Antibody substitutions against a Clostridium helix-turn-helix protein

The starting design is an antibody Fv modelled against a helix-turn-helix domain-containing protein from Clostridium. All structures and outcomes here come from computation, so they are plausible predictions that no experiment has checked.

Target: MDEGQVLKTTIHLRQYRELAGLSVYKLSNLTGISRQSIMKIEKGSQPTANMIMKLCIALNVTPNELLGWEEKLNGERRITGGNDN

Starting design: VH: QVHLVQSGSELKKPGASVKVSCKASGYISDLQPIKWVRQAPGQGLEWMGWILPAFGMKAYAQGFTGRFVFSLDTSVDTAFLEISSLKTEDTGIYYCATSQDVSIEDFFGYFWNMDVWGRGTLVTVSS VL: QSVLTQPPSASGTPGQSVNISCSGSSSNIGRSYVYWYQQLPGTAPKLLIYRNNERPSGVPDRFSGSKSDTSASLAISGLRSEDEADYYCATNPIGIVGMLFGGGTKLTVL

Predicted starting complex, target first:
């Protein structure tokens, strides 16, 4: 079995990048991540933890939002990221 | 406590360069960005951009992408703003600012805080 | 291009309440935290409100913040002469570099 199938994820990078009005070029400049790497991630390649952090900072979103973690929890979203007062 | 000490005022002619320093003490994380804010005489606050010690990330607001350079010297916990080819419209007070803390629970609730400010550096550009 | 609009001035008398408005959009105020800064004459700005309605240590509870999807408000109760200052709202919307500031409101205490 190709490990690429196991590592393929639904990630909302393109969604959040387009919502932010950023080109792949502009996001590449903000993060230092190559344009090719950004395009591969948008097509399903798994980003490194470092890339996730850089993308989240540049897009002002949490890792949970970027990865769609709450969507995988039976279609419900956790807006607060698990923090309760 | 994080404190920011900025360099003293500068008087320059058009075409010259200036380098403003912002020395941090009590800085506890490379995830605390240094933010730069300009205030022209009699005007409001103007966002210039930021530099983050982690990951080599920095970004400039529109209008600050050419002659303005942010840098860091982490060996002395000092951020710099360099302005080249100075123009009279560059006259103003240049502030550095940062967040006091980093939050694990609500990272973006604190990341963009400017709860620590330098006193500002007045740069005057006149012929 | 996002804009945060504040009234250029506001006034009140000691002991009264005043509200300073900040009009934006769902893409900035509705999506992101709102901040308020106080700038006393001749000084650096001071963070007054963060995370929409939280006060840093040392900021009295007569300062309070609130927001809707498209606007925010700073309320100052028990107005004092030392509250005479410029007040700026700010937010960090998706798609810009860092912060978006309002134009500022000059508060006069009569």
């Amino acid at each position: 079995m190709d490990e690429g199938q196991v590592l393929k994820t639904t990630i909302h990078l393109r969604q959040y990048r387009e919502l932010a009005g950023l080109s792949v070029y502009k996001l590449s400049n903000l993060t230092g991540i190559s344009r090719q790497s950004i395009m591969k991630i948008e097509k399903g390649s798994q980003p490194t933890a470092n890339m996730i952090m850089k993308l989240c900072i540049a897009l002002n979103v949490t890792p949970n939002e970027l990865l769609g973690w709450e969507e995988k929890l039976n279609g419900e979203r956790r807006i607060t990221g698990g923090n309760d007062n | 406590q994080v404190h920011l000490v900025q360099s003293g005022s500068e008087l320059k002619k058009p075409g010259a360069s200036v380098k403003v320093s912002c020395k941090a003490s009590g800085y506890i994380s490379d995830l605390q960005p240094i933010k730069w804010v300009r205030q022209a005489p009699g005007q409001g606050l103007e966002w210039m951009g930021w530099i983050l010690p982690a990951f080599g990330m920095k970004a400039y607001a529109q209008g600050f992408t050419g002659r303005f350079v942010f840098s860091l010297d982490t060996s002395v916990d000092t951020a710099f703003l360099e302005i080249s080819s100075l123009k009279t419209e560059d006259t103003g007070i240049y502030y550095c600012a940062t967040s006091q803390d980093v939050s694990i629970e609500d990272f973006f609730g604190y990341f963009w805080n400017m709860d620590v400010w330098g006193r500002g550096t007045l740069v005057t550009v006149s012929s | 291009q996002s804009v945060l609009t504040q009234p250029p001035s506001a006034s009140g008398t000691p002991g009264q309440s005043v509200n300073i408005s900040c009009s934006g959009s769902s893409s900035n105020i509705g999506r992101s935290y709102v901040y308020w800064y106080q700038q006393l004459p001749g000084t650096a700005p001071k963070l007054l409100i963060y995370r929409n309605n939280e006060r840093p240590s040392g900021v009295p509870d007569r300062f309070s913040g609130s927001k809707s999807d498209t606007s925010a408000s700073l309320a100052i109760s028990g107005l004092r002469s030392e509250d005479e200052a410029d007040y700026y709202c700010a937010t960090n919307p998706i798609g810009i570099v860092g912060m978006l500031f309002g134009g500022g409101t000059k508060l006069t205490v009569l």

The prefixes H: and L: mark the antibody's heavy and light chains, each numbered sequentially; unprefixed residues belong to the target. At the start, H:Leu52, H:Phe55 and H:Met57 of CDR-H2 gather around helical Ile57, together with H:Phe108 and H:Phe111 of CDR-H3. H:Trp112 hydrogen-bonds to Asn60 in the adjoining loop, and L:Ile94 rests against Ala20. Each variant is built on and compared with the current lead, the best design so far.

1. What happens with H:Leu52 to Met and H:Phe55 to Glu in CDR-H2, plus H:Phe111 to Ala in CDR-H3? Prediction: Computed binding goes down, and the starting design stays. All three original residues touch Ile57, and H:Phe55 also covers Asn50, Met53 and Lys54. The variant cannot be placed reliably. Removing aromatic rings and bringing a charge to this largely nonpolar patch probably hurts, though no substitution is tested alone.

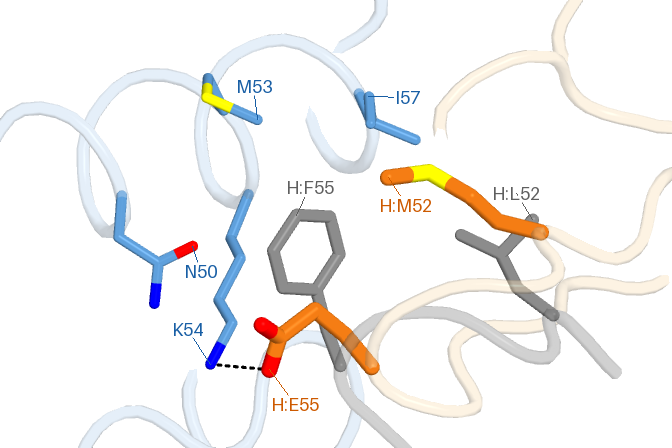
H:Phe55 to Glu and H:Leu52 to Met, with old side chains gray, new ones orange, and target Asn50, Met53, Lys54 and Ile57 blue. The close-ups each come from a single predicted structure, whose polar contacts are dashed; only those that persist from model to model count as bonds in the text.

2. What does L:Ile96 to Pro do in CDR-L3? Prediction: It raises computed binding and is carried forward. Isoleucine has no lasting target contact, whereas proline meets Leu22 and Leu30. The antibody shifts, the backbones of L:Pro93 and L:Gly95 gain hydrogen bonds to Asn60 and Leu59 respectively, and H:Met57 reaches Ala58. Proline's ring may both supply nonpolar surface and hold the loop in a suitable shape.

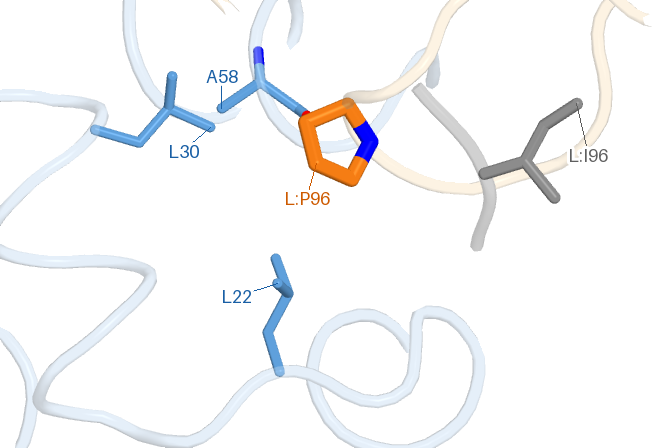
L:Ile96 to Pro near Leu22, Leu30 and Ala58, with the old binder laid onto the new pose.

3. How does H:Trp50 to Asp in CDR-H2 fare alongside L:Gly30 to Tyr in CDR-L1? Prediction: Computed binding falls steeply, and neither is kept. In the current lead, H:Trp50 lies against Ile57, while L:Gly30 has no regular partner. No dependable binding arrangement emerges for the variant. A small charged group replacing a broad ring beside Ile57 is a likely cause, but the tyrosine may contribute.

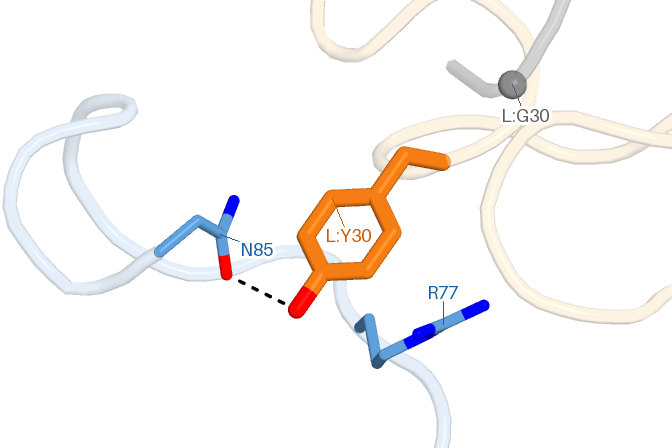
L:Gly30 to Tyr, with Arg77 and Asn85.

4. What follows from L:Pro96 to Val in CDR-L3? Prediction: Computed binding drops, so proline stays. Valine does not hold the contacts with Leu22 and Leu30, the pose moves, and the backbone hydrogen bonds from L:Pro93 and L:Gly95 disappear. Since valine and isoleucine are both nonpolar, proline's advantage seems to lie in its shape.

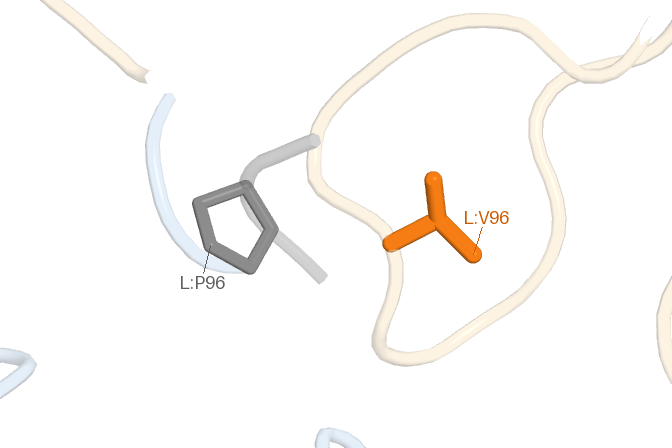
L:Pro96 to Val, with the old binder superimposed on the new pose.

5. What is the effect of L:Asn92 to Thr in CDR-L3? Prediction: Computed binding goes up, and this variant becomes the current lead. Asparagine bonds to Asn60 through its backbone. Threonine keeps that bond and adds one from its side chain, suggesting that its short hydroxyl-bearing group fits this polar spot well.

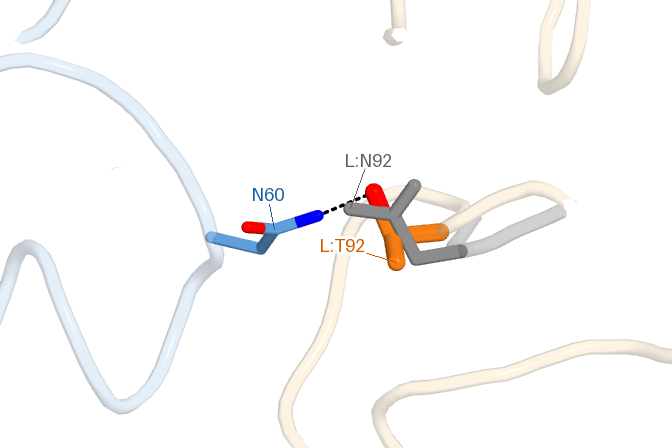
L:Asn92 to Thr beside Asn60.

6. What if H:Ala59 to Val in CDR-H2 accompanies L:Thr92 to Gly and L:Pro96 to Leu in CDR-L3? Prediction: There is a large fall in computed binding, and the current lead stands. Beforehand, H:Ala59 grazes Leu30, L:Thr92 bonds to Asn60, and L:Pro96 touches Leu22, Leu30 and Ala58. Afterward, the antibody's position is uncertain. Losing both the hydroxyl and the proline ring could loosen CDR-L3, although the three effects cannot be separated.

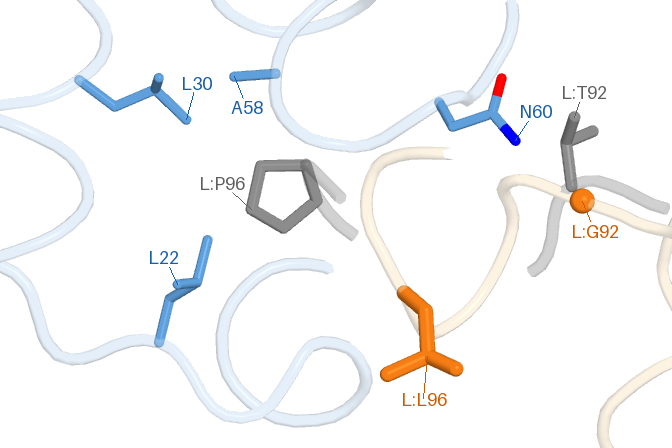
L:Pro96 to Leu and L:Thr92 to Gly near Leu22, Leu30, Ala58 and Asn60, with the variant laid onto the earlier pose.

7. What comes of H:Leu31 to Ile in CDR-H1 with H:Met57 to Leu in CDR-H2? Prediction: The pair lowers computed binding and is dropped. Neither residue at H:31 engages the target consistently. H:Met57 spans Leu30, Lys54, Ile57 and Ala58, but leucine retains only Ile57, and a salt bridge between L:Arg31 and Glu65 is also lost. Leucine's shorter reach is a plausible, unisolated cause.

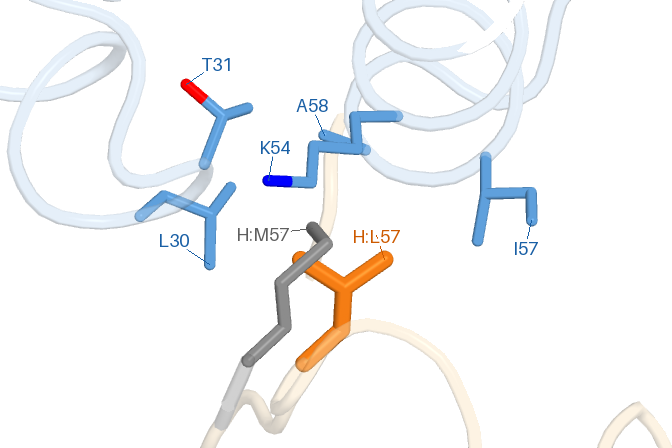
H:Met57 to Leu among Leu30, Thr31, Lys54, Ile57 and Ala58.

8. How do H:Leu52 to Thr and H:Phe55 to Leu in CDR-H2 fare with L:Ile94 to Arg in CDR-L3? Prediction: Computed binding goes down sharply, and none is retained. In the current lead, H:Leu52 only brushes Ile57, H:Phe55 covers Met53, Lys54 and Ile57, and L:Ile94 sits among Tyr16, Leu19, Ala20 and Val61. The variant has no trustworthy placement. A charge in that last nonpolar patch, the missing phenyl ring, or both may be responsible.

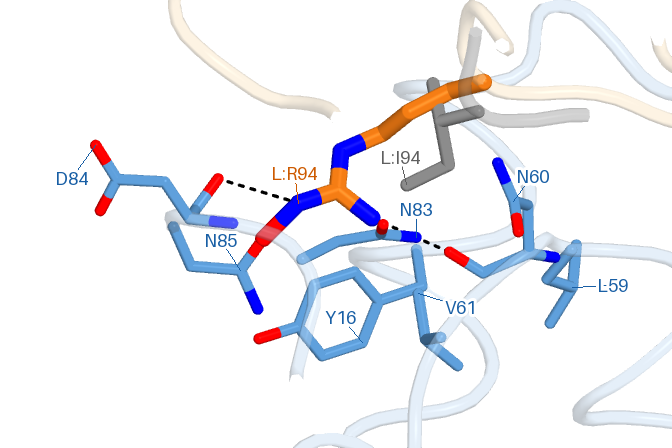
L:Ile94 to Arg, with target residues including Tyr16, Leu59, Asn60 and Val61.

9. What happens with H:Lys58 to Ser in CDR-H2 and L:Pro93 to Glu in CDR-L3? Prediction: Computed binding rises, and both join the current lead. Serine skims Leu30 as lysine does, and glutamate preserves the backbone bond to Asn60. Elsewhere, L:Thr92 loses its backbone bond to Asn60 and L:Ile94 leaves Val61. These contacts do not explain the gain.

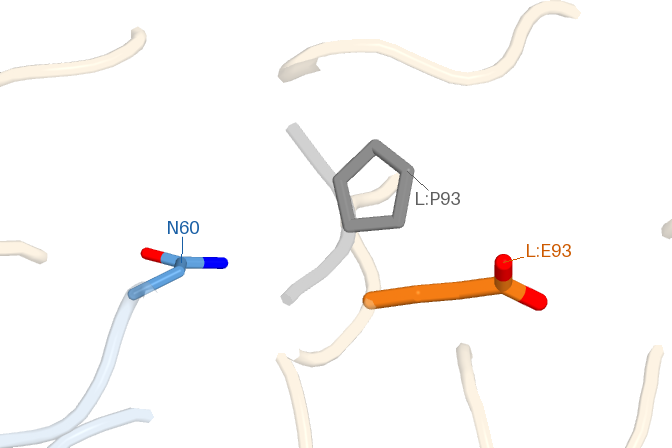
L:Pro93 to Glu beside Asn60.

10. What does H:Met57 to Ile do in CDR-H2? Prediction: It brings computed binding down, so methionine remains. Isoleucine keeps Leu30 and Ile57 but misses Lys54 and Ala58. L:Pro96 also loses Ala58, although L:Ile94 regains Val61. Together with variant 7, this suggests that a long, flexible side chain follows the helix surface better than a branched one.

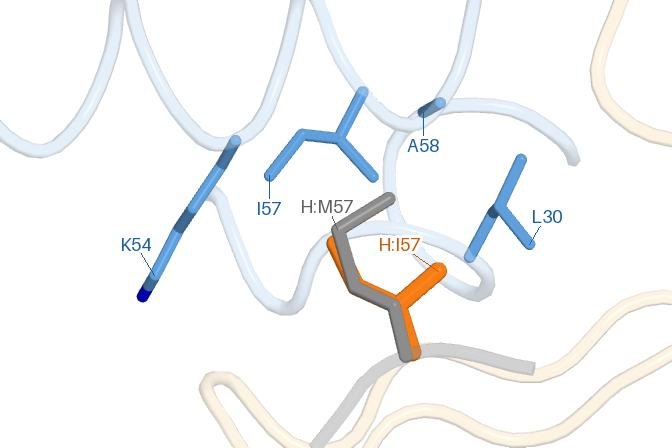
H:Met57 to Ile near Leu30, Lys54, Ile57 and Ala58.

11. How does L:Ile94 to Asn in CDR-L3 fare? Prediction: Computed binding declines, and isoleucine is kept. Asparagine still touches Leu19 and Ala20 and adds a hydrogen bond to the Leu59 backbone, but it loses Tyr16, while H:Leu52 parts from Ile57. The new bond apparently cannot repay the lost nonpolar contact and the cost of taking an amide out of water.

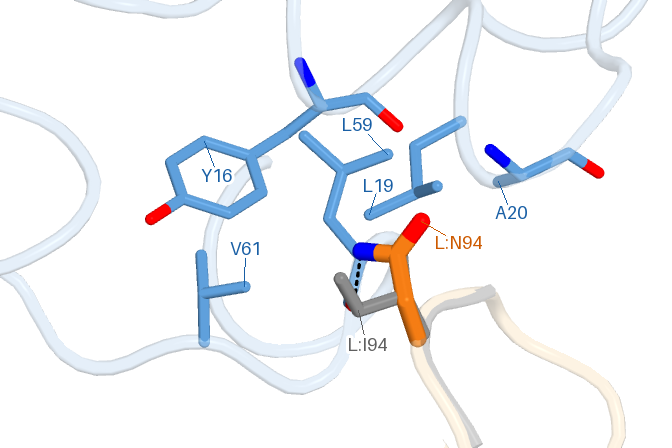
L:Ile94 to Asn among Tyr16, Leu19, Ala20, Leu59 and Val61.

12. What follows from L:Val97 to Gly in CDR-L3? Prediction: Computed binding holds about level, leaving the current lead in place. Neither residue stays in contact with the target, so this side chain seems dispensable. Elsewhere, H:Met57 gains Thr31 and L:Pro96 loses Ala58.

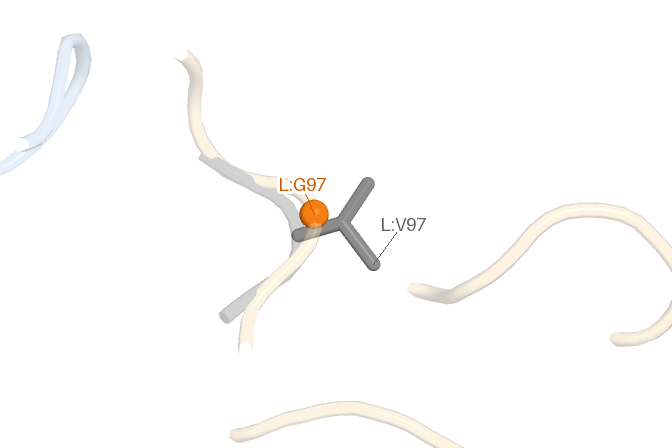
L:Val97 to Gly in close-up.

13. What if L:Tyr33 to Asp in CDR-L1 comes with L:Gly95 to Tyr and L:Pro96 to Gly in CDR-L3? Prediction: Computed binding plunges, and the set is discarded. L:Asp33 loses tyrosine's contact with Gly81. L:Tyr95 exchanges the backbone bond with Leu59 for contacts with Tyr16, Leu19, Ala20, Val61 and Ile79. L:Gly96 bonds to Asn60 through its backbone but gives up Leu22, Leu30 and Ala58. The antibody shifts, moving H:Phe108 from Asn60 and Val61 to Met53 and Cys56. A disrupted CDR-L3 shape may outweigh the new contacts, though no single substitution can be blamed.

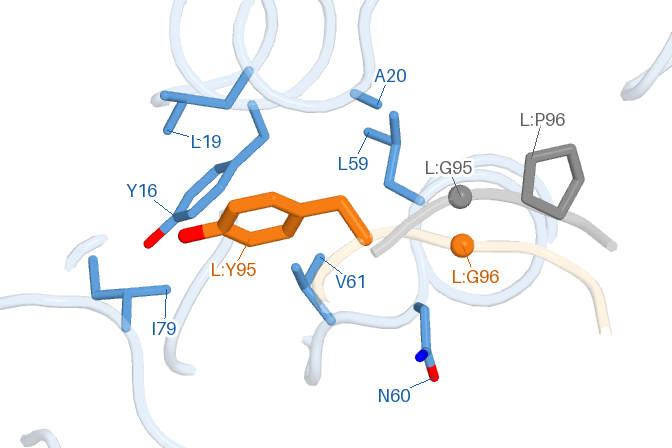
L:Gly95 to Tyr and L:Pro96 to Gly near Tyr16, Leu19, Ala20, Leu59 and Asn60, with the old binder laid onto the new pose.

14. What is the effect of H:Gln100 to Arg in CDR-H3? Prediction: Little changes in computed binding, and glutamine stays. Neither side chain has a stable target partner, so the added charge seems to have nothing to pair with. Other contacts trade places: H:Phe107 and H:Phe108 gain Met53, H:Met57 swaps Leu30 for Thr31, H:Leu52 loses Ile57, and H:Phe108 loses Asn60.

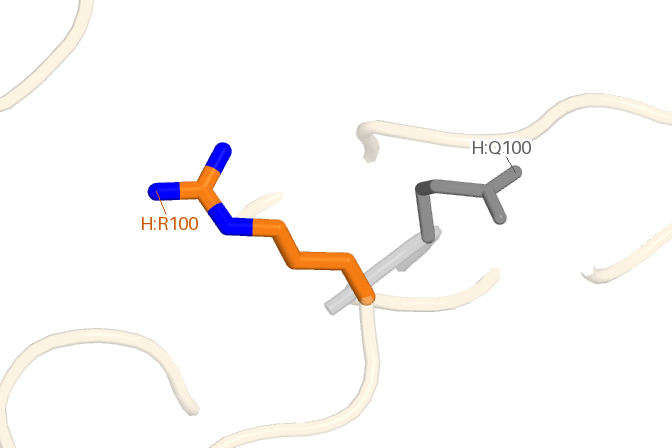
H:Gln100 to Arg in close-up.

15. What comes of H:Pro33 to Ala in CDR-H1, H:Pro53 to Gln in CDR-H2 and L:Val97 to Gly in CDR-L3? Prediction: Together they raise computed binding, and all are carried forward. None of these positions holds a target contact before or after. Elsewhere, H:Phe55 gains Asn50, H:Phe107 gains Met53 and H:Met57 moves from Leu30 to Thr31, while H:Leu52 loses Ile57 and H:Phe108 loses Asn60. Much of this also occurs in variant 14, so contacts explain little. Because L:Val97 to Gly is neutral alone, removing one or both prolines may help the heavy-chain loops settle.

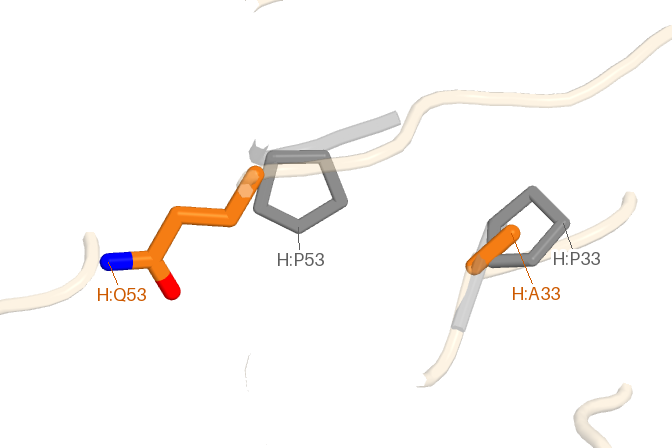
H:Pro33 to Ala and H:Pro53 to Gln in close-up.

16. What does L:Gly95 to Arg do in CDR-L3? Prediction: Computed binding goes down, so glycine remains. Arginine preserves the backbone bond with Leu59 and touches Ala20, which L:Ile94 now loses. H:Leu52 regains Ile57 and L:Tyr33 reaches Gly82. A bulky residue here may crowd its neighbor or strain a turn that glycine adopts easily.

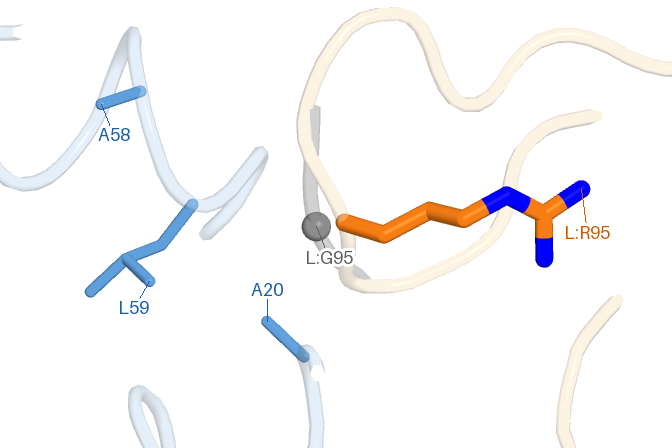
L:Gly95 to Arg near Ala20, Ala58 and Leu59.

17. How does L:Tyr33 to Trp in CDR-L1 fare? Prediction: Computed binding is essentially unchanged, and tyrosine stays. Tyrosine only grazes Ile79, whereas tryptophan lies against Gly81 and Asn83. This glycine-rich, polar end of the target probably offers a larger ring little nonpolar surface to bury.

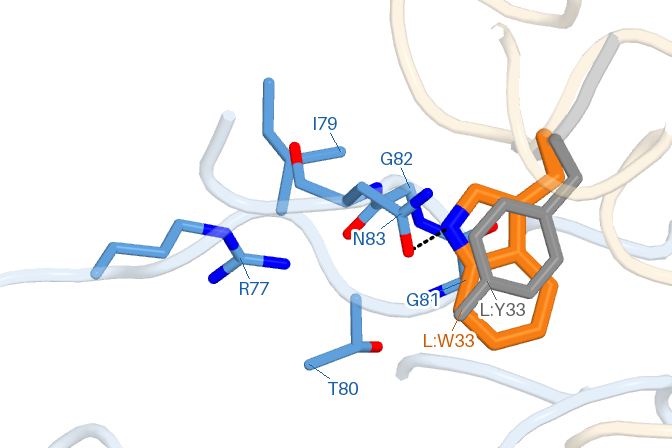
L:Tyr33 to Trp, with target residues including Ile79, Gly81 and Asn83.

The best design overall is variant 15, whose computed binding is far above the start and whose interface is predicted with confidence. It carries H:Pro33 to Ala, H:Pro53 to Gln, H:Lys58 to Ser, L:Asn92 to Thr, L:Pro93 to Glu, L:Ile96 to Pro and L:Val97 to Gly.

Final design: VH: QVHLVQSGSELKKPGASVKVSCKASGYISDLQAIKWVRQAPGQGLEWMGWILQAFGMSAYAQGFTGRFVFSLDTSVDTAFLEISSLKTEDTGIYYCATSQDVSIEDFFGYFWNMDVWGRGTLVTVSS VL: QSVLTQPPSASGTPGQSVNISCSGSSSNIGRSYVYWYQQLPGTAPKLLIYRNNERPSGVPDRFSGSKSDTSASLAISGLRSEDEADYYCATTEIGPGGMLFGGGTKLTVL

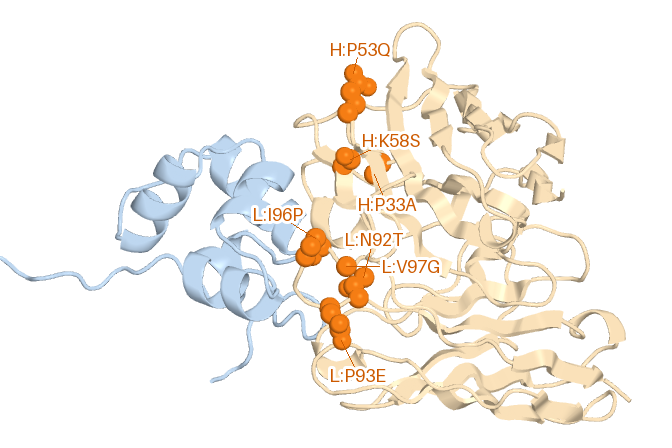
The final complex, with the target pale blue, the binder pale orange and side chains that differ from the start as orange spheres.

Against this target, the predictions favor broad nonpolar cover for the helix around Met53 and Ile57. Aromatic H:Trp50, H:Phe55, H:Phe107 and H:Phe108 supply it, along with the long, flexible H:Met57. Beside that patch, Asn60 takes hydrogen bonds from H:Trp112, the L:Thr92 hydroxyl and the L:Glu93 backbone, and Glu65 pairs with L:Arg31. In CDR-L3, the favored pattern is nonpolar L:Ile94 against Tyr16, Leu19 and Ala20, small L:Gly95 bonded to the Leu59 backbone, and rigid L:Pro96 against Leu22 and Leu30.

The predictions argue against branching at H:57, polar residues at L:94, bulk at L:95 and replacing L:Pro96. They also disfavor stripping aromatic rings from around Ile57, although that evidence comes only from combined substitutions. Extra contact with the target's tail brings no clear predicted benefit.